Mutating a minibinder against a DUF1795 protein

An asparagine on a strand of the target lies beneath two helices of the starting binder, and from there the site extends to a helical stretch of aromatic and charged residues. The target is a DUF1795 domain-containing protein from Cyanobacteriota, and the binder has 87 residues. All structures and effects on binding here are computed, not measured, and rest on a prediction model's assessment of the interface.

Target: MISVSACAANPPLNNWKIYQNPRYGFTFPYPDQWQAQPPPENQDGQIFSHPDRPEIQIQGFAQSQVELNGLHDGSNFITNQGIKGLLTPTLETTTSRLTLRIYSNQVYYVWEGRSPSSEFAQYYPLFEQIAREYTIP

Starting design: MSLFEEKEKKLKEMGFSDEQTYYVMIMTFSALLQLDPDDEELIKAEDETVKKFDELIKEGKIDLEYYLEDYKYVLEKYKKRIEKRKQ

Predicted complex (target, then binder):
């Protein structure tokens, strides 16, 4: 049934896994069926793709020694860890994304969920749920 | 068409519910105004979105257990921007 396509396109989540970045220590949950892409050699992040729809992805990356002059109180979102961040939906013609940005102790953390724009409303609750559970060390 | 109406229409066309539409809008305008606090189109759009979200709260159409703390935080930033403009 098309009304249950949210269950098929957003399968019921019976299991979550937690990714912890070995270099920067940030974490986020991901559905256990999603597939990790090969990580970069510098270990600054990780991409996970929907198993049947590789264009539907979540990822997290970080960069150290970043100076953010004048933007340190730019936030509109609080994670369950209590960390303030800037959560920005970007709605484009083909692809849309939800991006969480956190700056802490000179490390700039960026997490993002993306999907085709035609399905973004369907995936947005999943992406926001993951962003809410994002942690930093 | 106003910036509020453009974003409202786009989100609803993408399939967002009323609750999600205005929540996404208030988060978006809050973020943009923290970077460009004097943009008059954004100011107007934020004002209209806050008014609309408050209406939905009064009508019982917002999941307050989920959204209330984020909304309070965004409202705090909104009020600070309003007070700064008066100075």
């Amino acid at each position: 049934m098309i009304s249950v396509s949210a269950c098929a396109a957003n399968p019921p989540l019976n299991n979550w896994k937690i990714y912890q970045n070995p270099r920067y220590g940030f974490t986020f949950p991901y559905p256990d069926q999603w597939q990790a892409q090969p990580p970069p050699e510098n270990q600054d992040g990780q991409i996970f793709s929907h198993p049947d729809r590789p264009e539907i992805q979540i990822q997290g990356f970080a960069q150290s020694q970043v100076e953010l002059n004048g933007l340190h109180d730019g936030s509109n979102f609080i994670t369950n860890q209590g960390i303030k961040g800037l959560l920005t939906p970007t709605l484009e013609t083909t692809t849309s994304r939800l991006t969480l940005r956190i700056y802490s102790n000179q490390v700039y953390y960026v997490w993002e969920g993306r999907s085709p724009s035609s399905e973004f409303a369907q995936y947005y609750p999943l992406f926001e749920q993951i962003a809410r559970e994002y942690t930093i060390p | 068409m106003s910036l509020f109406e453009e974003k409202e229409k786009k989100l609803k066309e993408m399939g967002f519910s009323d609750e999600q539409t205005y929540y996404v809008m208030i988060m978006t305008f809050s973020a943009l105004l923290q970077l460009d606090p004097d943009d008059e189109e954004l100011i107007k759009a934020e004002d209209e979105t806050v008014k609309k979200f408050d209406e939905l709260i009064k009508e019982g159409k917002i999941d307050l257990e989920y959204y209330l703390e984020d909304y309070k935080y965004v409202l705090e930033k909104y009020k600070k921007r309003i007070e700064k403009r008066k100075q």

Initially, the binder's first helix and following loop cover target Leu91, Phe120 and Tyr124. Its second helix crosses the strands, and its fourth reaches from target Ser75 to Arg132. Each mutant is made from the running best, beginning with this design, and mutations carry forward only where stated.

1. What does F16L do in the loop after the first helix? Result: It is predicted to weaken binding greatly. Binder Phe16 rests against target Phe120, Ala121 and Tyr124, whereas the leucine mutant cannot be placed reliably. Hydrophobic character alone seems insufficient at this aromatic patch.

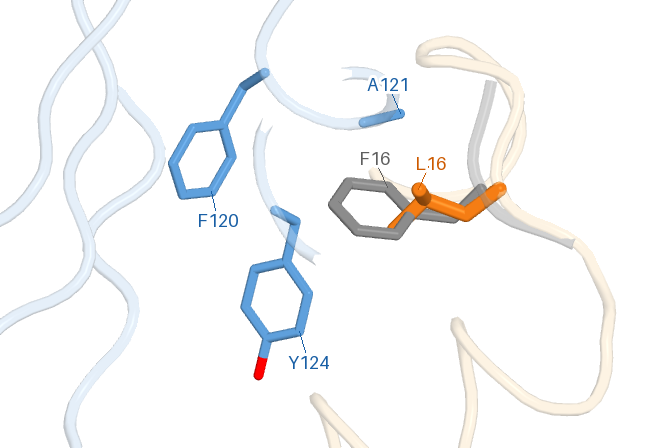
F16L overlaid on the earlier pose, with the old side chain gray, the new one orange, and target Phe120, Ala121 and Tyr124 blue. The close-ups each come from a single predicted structure, whose polar contacts are dashed; a bond that most other predictions lack is treated as absent in the text.

2. How does F16N fare at the same position? Result: Predicted binding is again much weaker, and no dependable binding pose emerges. A small polar amide is probably a poor substitute for a ring lying against target Phe120 and Tyr124.

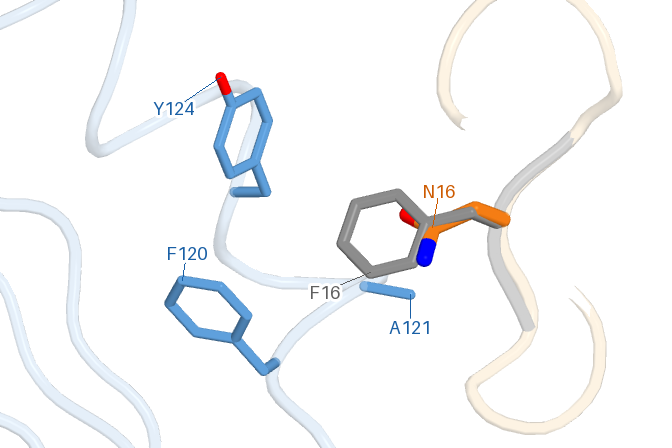
F16N overlaid on the earlier pose, beside target Phe120, Ala121 and Tyr124.

3. What follows from Y23I in the second helix? Result: It is predicted to strengthen binding greatly and becomes the running best. Binder Tyr23 hydrogen-bonds to target Glu128; isoleucine only grazes that residue and Tyr124. Binder Tyr67 takes up the bond to Glu128, and binder Asp70 no longer sits near that like charge. The gain may come from these rearrangements more than from isoleucine's own contacts.

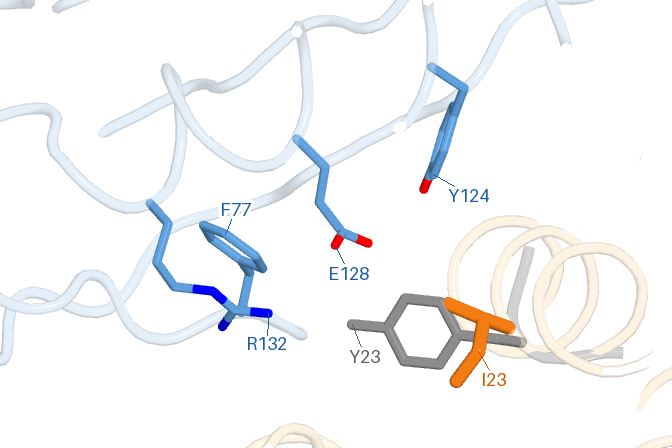
Y23I with target Phe77, Tyr124, Glu128 and Arg132.

4. What happens with Y73Q in the fourth helix? Result: The mutation is predicted to weaken binding sharply. Glutamine preserves the tyrosine's hydrogen bond to target Ser75 and contact with Asn76, and adds Ile78, but no longer lies against Ser75 or Lys84. This suggests that the broad ring contributes something beyond the hydrogen bond.

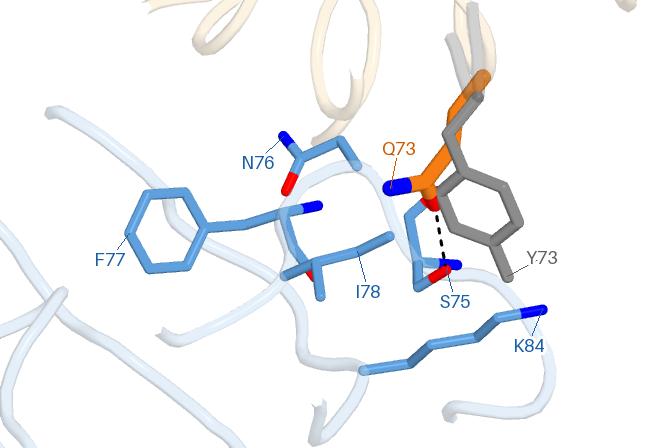
Y73Q with target Ser75, Asn76, Phe77, Ile78 and Lys84.

5. How does E69H, also in the fourth helix, affect binding? Result: A large weakening is predicted. Either side chain merely brushes target Ile78, so direct contacts offer no explanation. Elsewhere, binder Gln34 and Tyr67 lose hydrogen bonds to target Ser75 and Glu128, respectively, which may outweigh new contacts along the second helix.

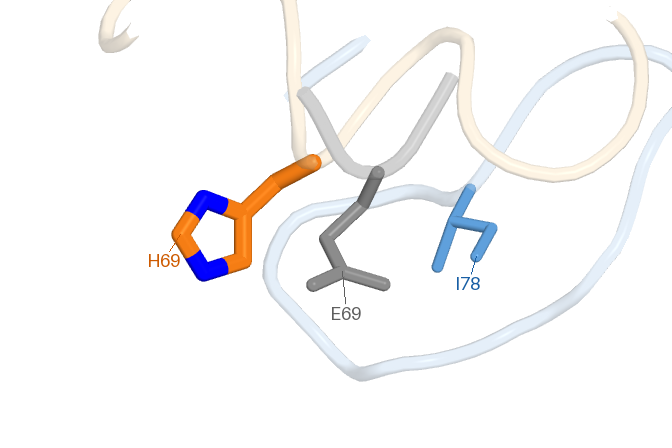
E69H beside target Ile78.

6. What does G15V do in the loop after the first helix? Result: It is predicted to weaken binding substantially. Both residues only skim target Ala121, but binder Tyr66 loses its contacts with target Arg132, and binder Tyr67 its hydrogen bond to target Glu128. Glycine may permit a loop shape that branched valine resists.

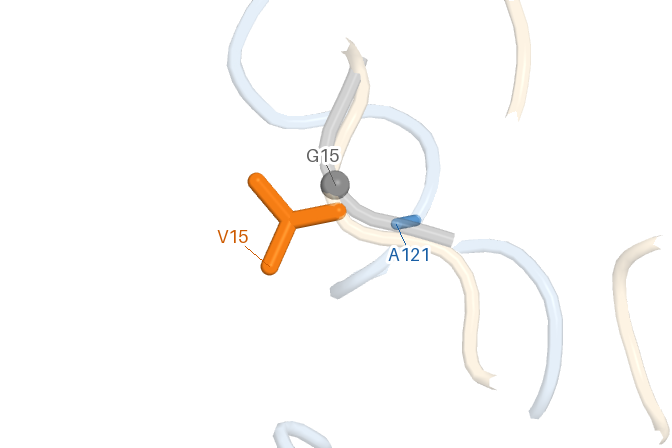
G15V beside target Ala121.

7. What comes of combining F16W/S30G/D70P? Result: Predicted binding falls steeply, and the binder has no reliable placement. In the running best, Phe16 covers the target's aromatic patch, Ser30 grazes target Asn76, and Asp70 forms a salt bridge with target Arg132. Tryptophan may be too bulky, and glycine and proline can destabilize helices, but their effects cannot be separated.

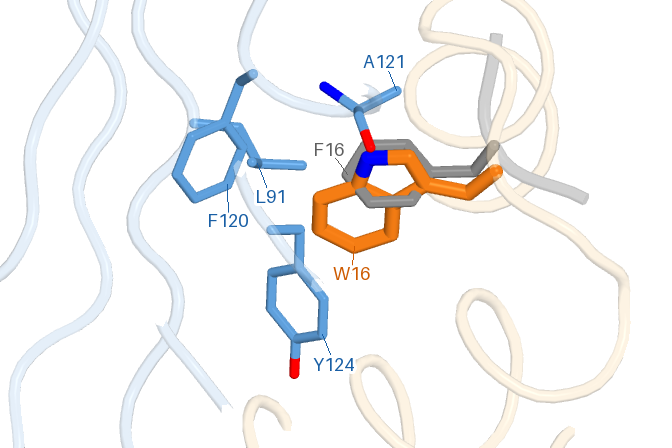
F16W overlaid on the earlier pose, with target Leu91, Phe120, Ala121 and Tyr124.

8. How does L64N fare in the loop before the fourth helix? Result: It is predicted to strengthen binding and joins Y23I in the running best. Neither residue contacts the target consistently. Binder Met27 gains contact with target Phe77 and Leu87, while binder Tyr66 and Tyr67 lose hydrogen bonds. These mixed changes do not clearly explain the gain.

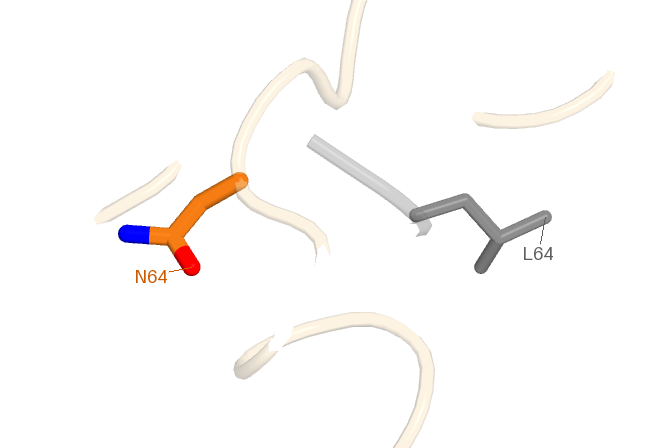
L64N, with the old binder overlaid on the new pose and no target residue near enough to draw.

9. What is the effect of D70F in the fourth helix? Result: Much weaker binding is predicted. Binder Asp70 touches target Phe77 and pairs with Arg132, whereas phenylalanine finds no lasting partner. The binder shifts, and its Met27 stops pressing against target Asn76 and Phe77. The salt bridge plausibly helps hold the binder in register.

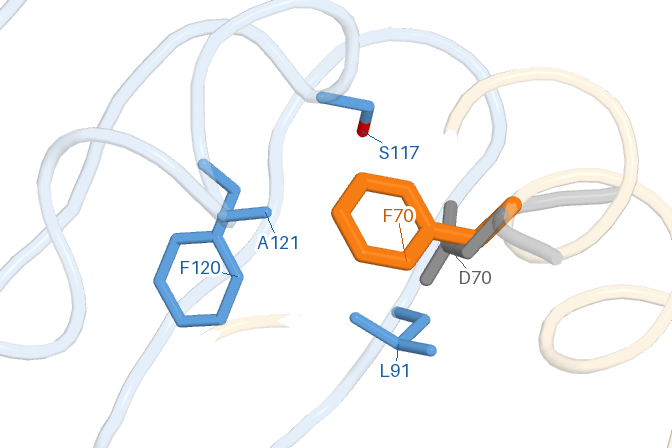
D70F, with the old binder overlaid on the new pose, and target Leu91, Ser117, Phe120 and Ala121.

10. What does A31T do in the second helix? Result: This mutation is predicted to weaken binding. Alanine fits against target Leu86 and Thr88; threonine keeps Leu86 and hydrogen-bonds to Asn76 but gives up Thr88. Despite some gains elsewhere, binder Met14 and Tyr73 lose contact with target Phe120 and Lys84, respectively. A branched side chain may fit awkwardly against these strands.

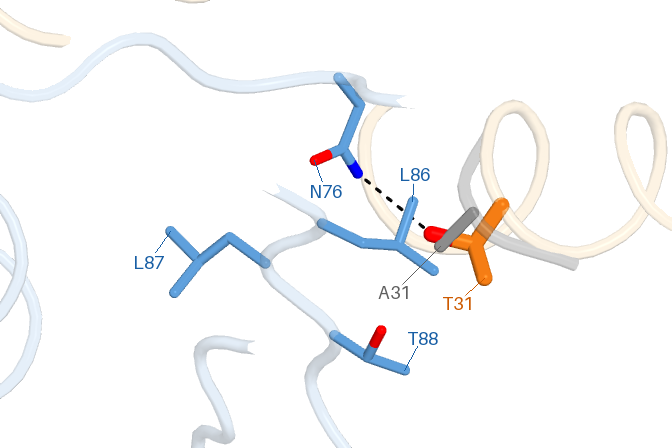
A31T with target Asn76, Leu86, Leu87 and Thr88.

11. How does the design respond to I62V/D70Q/Y73H? Result: Together they are predicted to weaken binding greatly. Binder loop position 62 makes no consistent contact either way. Gln70 still touches target Phe77 but lacks the salt bridge, while His73 keeps the hydrogen bond to target Ser75 but loses Lys84. The missing charge and smaller ring could both contribute.

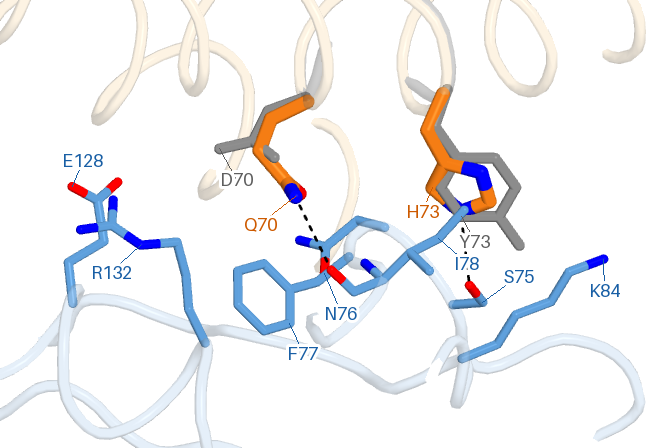
Y73H and D70Q with target residues including Ser75, Phe77, Lys84 and Arg132.

12. What happens with I23Y/M27H/A31S along the second helix? Result: The set is predicted to strengthen binding and becomes the running best, retaining L64N. Restored Tyr23 lies against target Tyr124 and Glu128, where isoleucine has no stable contact. His27 loses methionine's contact with target Phe77 but adds a hydrogen bond to the Asn76 backbone. Ser31 keeps alanine's contacts and hydrogen-bonds to target Asn76, Thr88 and the Leu87 backbone. Binder Tyr67 also regains target Glu128. Polar partners appear to suit these strands, though no single mutation can be credited.

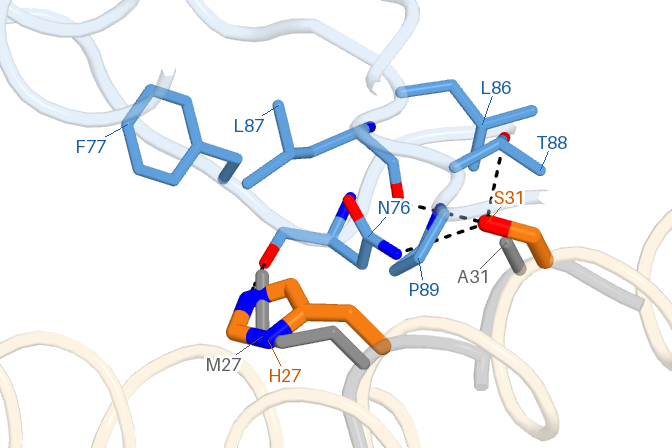
M27H and A31S with target Asn76, Phe77, Leu86, Leu87, Thr88 and Pro89.

13. What comes of K10S/F16P/S30N? Result: Binding is predicted to be far weaker, with no trustworthy pose. The mutations replace the binder's Lys10, bonded to the target Leu91 backbone, its Phe16 on the aromatic patch, and its Ser30, bonded to target Asn76. Earlier mutants suggest that losing Phe16 could suffice, but the causes are entangled here.

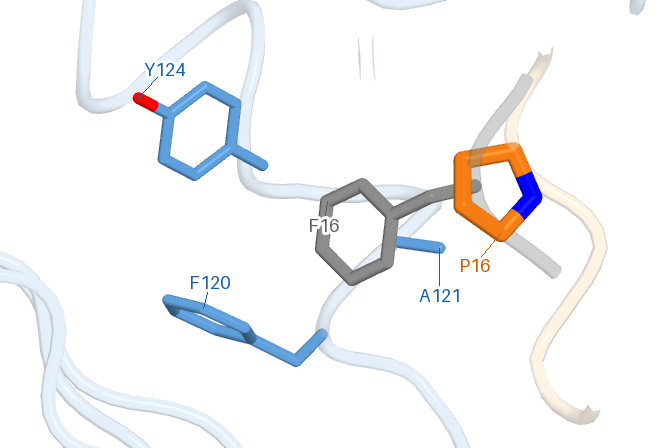
F16P overlaid on the earlier pose, beside target Phe120, Ala121 and Tyr124.

14. What does K10H do in the first helix? Result: It is predicted to weaken binding severely. Binder Lys10 donates a hydrogen bond to the backbone of target Leu91, and with histidine the binder's placement becomes uncertain. Lysine's long, flexible side chain may be needed to reach that backbone.

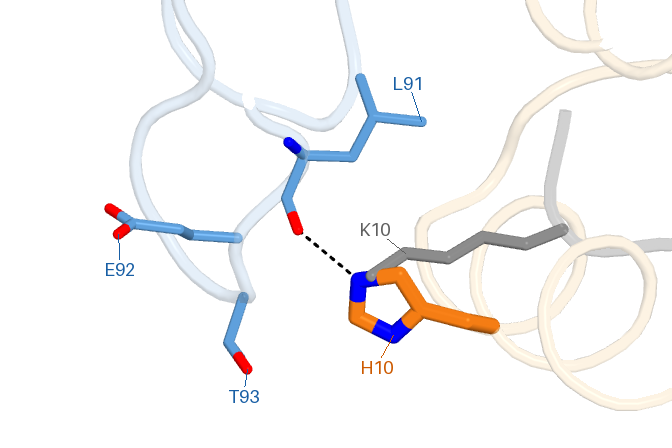
K10H with target Leu91, Glu92 and Thr93.

15. How does the loop mutation F16Y fare? Result: Predicted binding drops sharply, and no credible pose remains. Tyrosine adds only a hydroxyl to the ring that meets target Phe120, Ala121 and Tyr124. The patch may lack either room or a polar partner for that group.

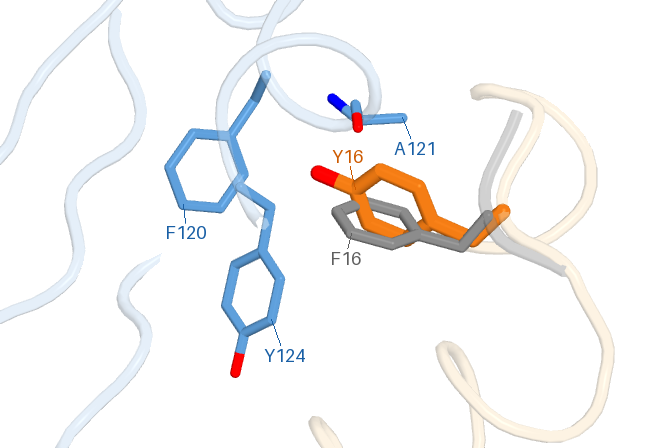
F16Y overlaid on the earlier pose, beside target Phe120, Ala121 and Tyr124.

16. What follows from D70S in the fourth helix? Result: It is predicted to weaken binding greatly. The salt bridge to target Arg132 gives way to a faint contact with Asn76. The binder shifts, and its His27, Ser31 and Tyr73 lose hydrogen bonds to target Asn76 or Ser75. Since small and large neutral replacements both fare poorly, the charge probably matters.

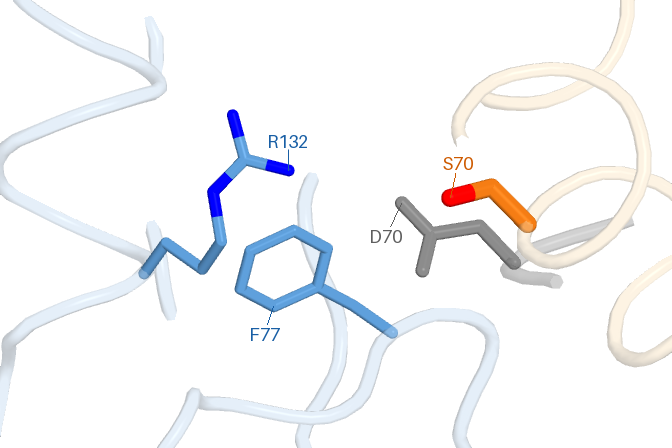
D70S with target Phe77 and Arg132.

17. What is the effect of Q20L in the second helix? Result: Predicted binding is essentially unchanged, and the mutation is not kept. Glutamine scarcely reaches target Pro125, while leucine settles against Tyr124 and Pro125. Binder His27 and Ser31 lose hydrogen bonds to the target's strands, however, perhaps cancelling the added hydrophobic contact.

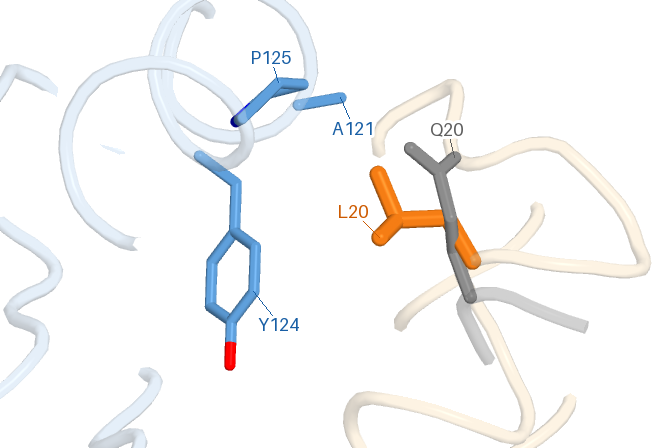
Q20L with target Ala121, Tyr124 and Pro125.

18. How does the design respond to V24A/Y66R/Y73R? Result: The combination is predicted to weaken binding substantially. Binder Ala24 hardly reaches target Pro89 and Tyr124, which valine covers. Binder Arg66 gains hydrogen bonds to target Asn80 and the Ile78 backbone but puts a positive charge beside Arg132. Binder Arg73 retains only target Ile78 from tyrosine's broad footprint. Lost packing and repulsion are both plausible causes.

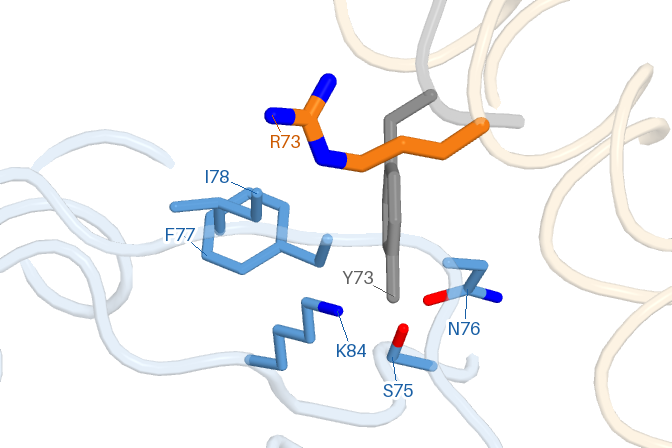
Y73R with target Ser75, Asn76, Phe77, Ile78 and Lys84.

The best design overall is mutant 12. Because position 23 returns to tyrosine, it differs from the start by M27H/A31S/L64N. It is predicted to bind much more strongly than the starting design, and its interface is modelled with confidence.

Final design: MSLFEEKEKKLKEMGFSDEQTYYVMIHTFSSLLQLDPDDEELIKAEDETVKKFDELIKEGKIDNEYYLEDYKYVLEKYKKRIEKRKQ

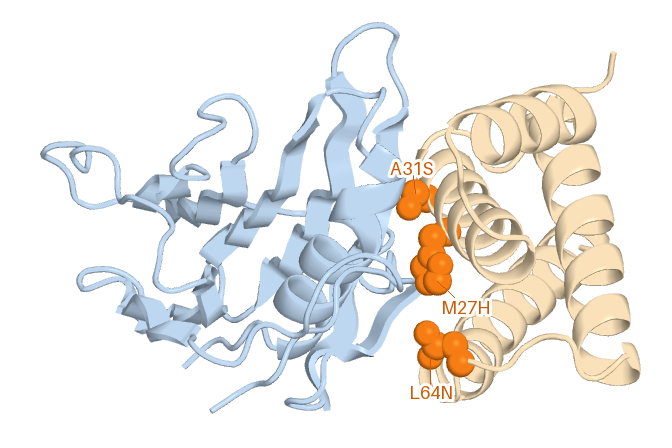
The final complex, with the target pale blue, the binder pale orange, and side chains that differ from the start as orange spheres.

What does this target want from a binder? The predictions favor phenylalanine at binder position 16 against target Phe120, Ala121 and Tyr124, with glycine just before it. They also favor lysine at 10 reaching the target Leu91 backbone, aspartate at 70 pairing with target Arg132, and tyrosine at 73 spanning target Ser75 to Ile78 and Lys84. Binder Leu11, Met14 and Val24 supply hydrophobic contact, though none is tested alone.

Along the target's strands, the favored arrangement has binder His27 and a small, unbranched Ser31 hydrogen-bonding around target Asn76 and Thr88. That preference is established only together with binder Tyr23, since isoleucine does much better at that position in the starting design. Binder Asn64 appears to help indirectly.

The predictions argue against leucine, asparagine or even tyrosine at binder position 16, neutral residues at 70, and giving up the tyrosine at 73. They also disfavor valine at 15, threonine at 31, and histidine at 10 or 69. An added contact is best judged by what happens across the whole interface, since existing bonds can be lost as it forms.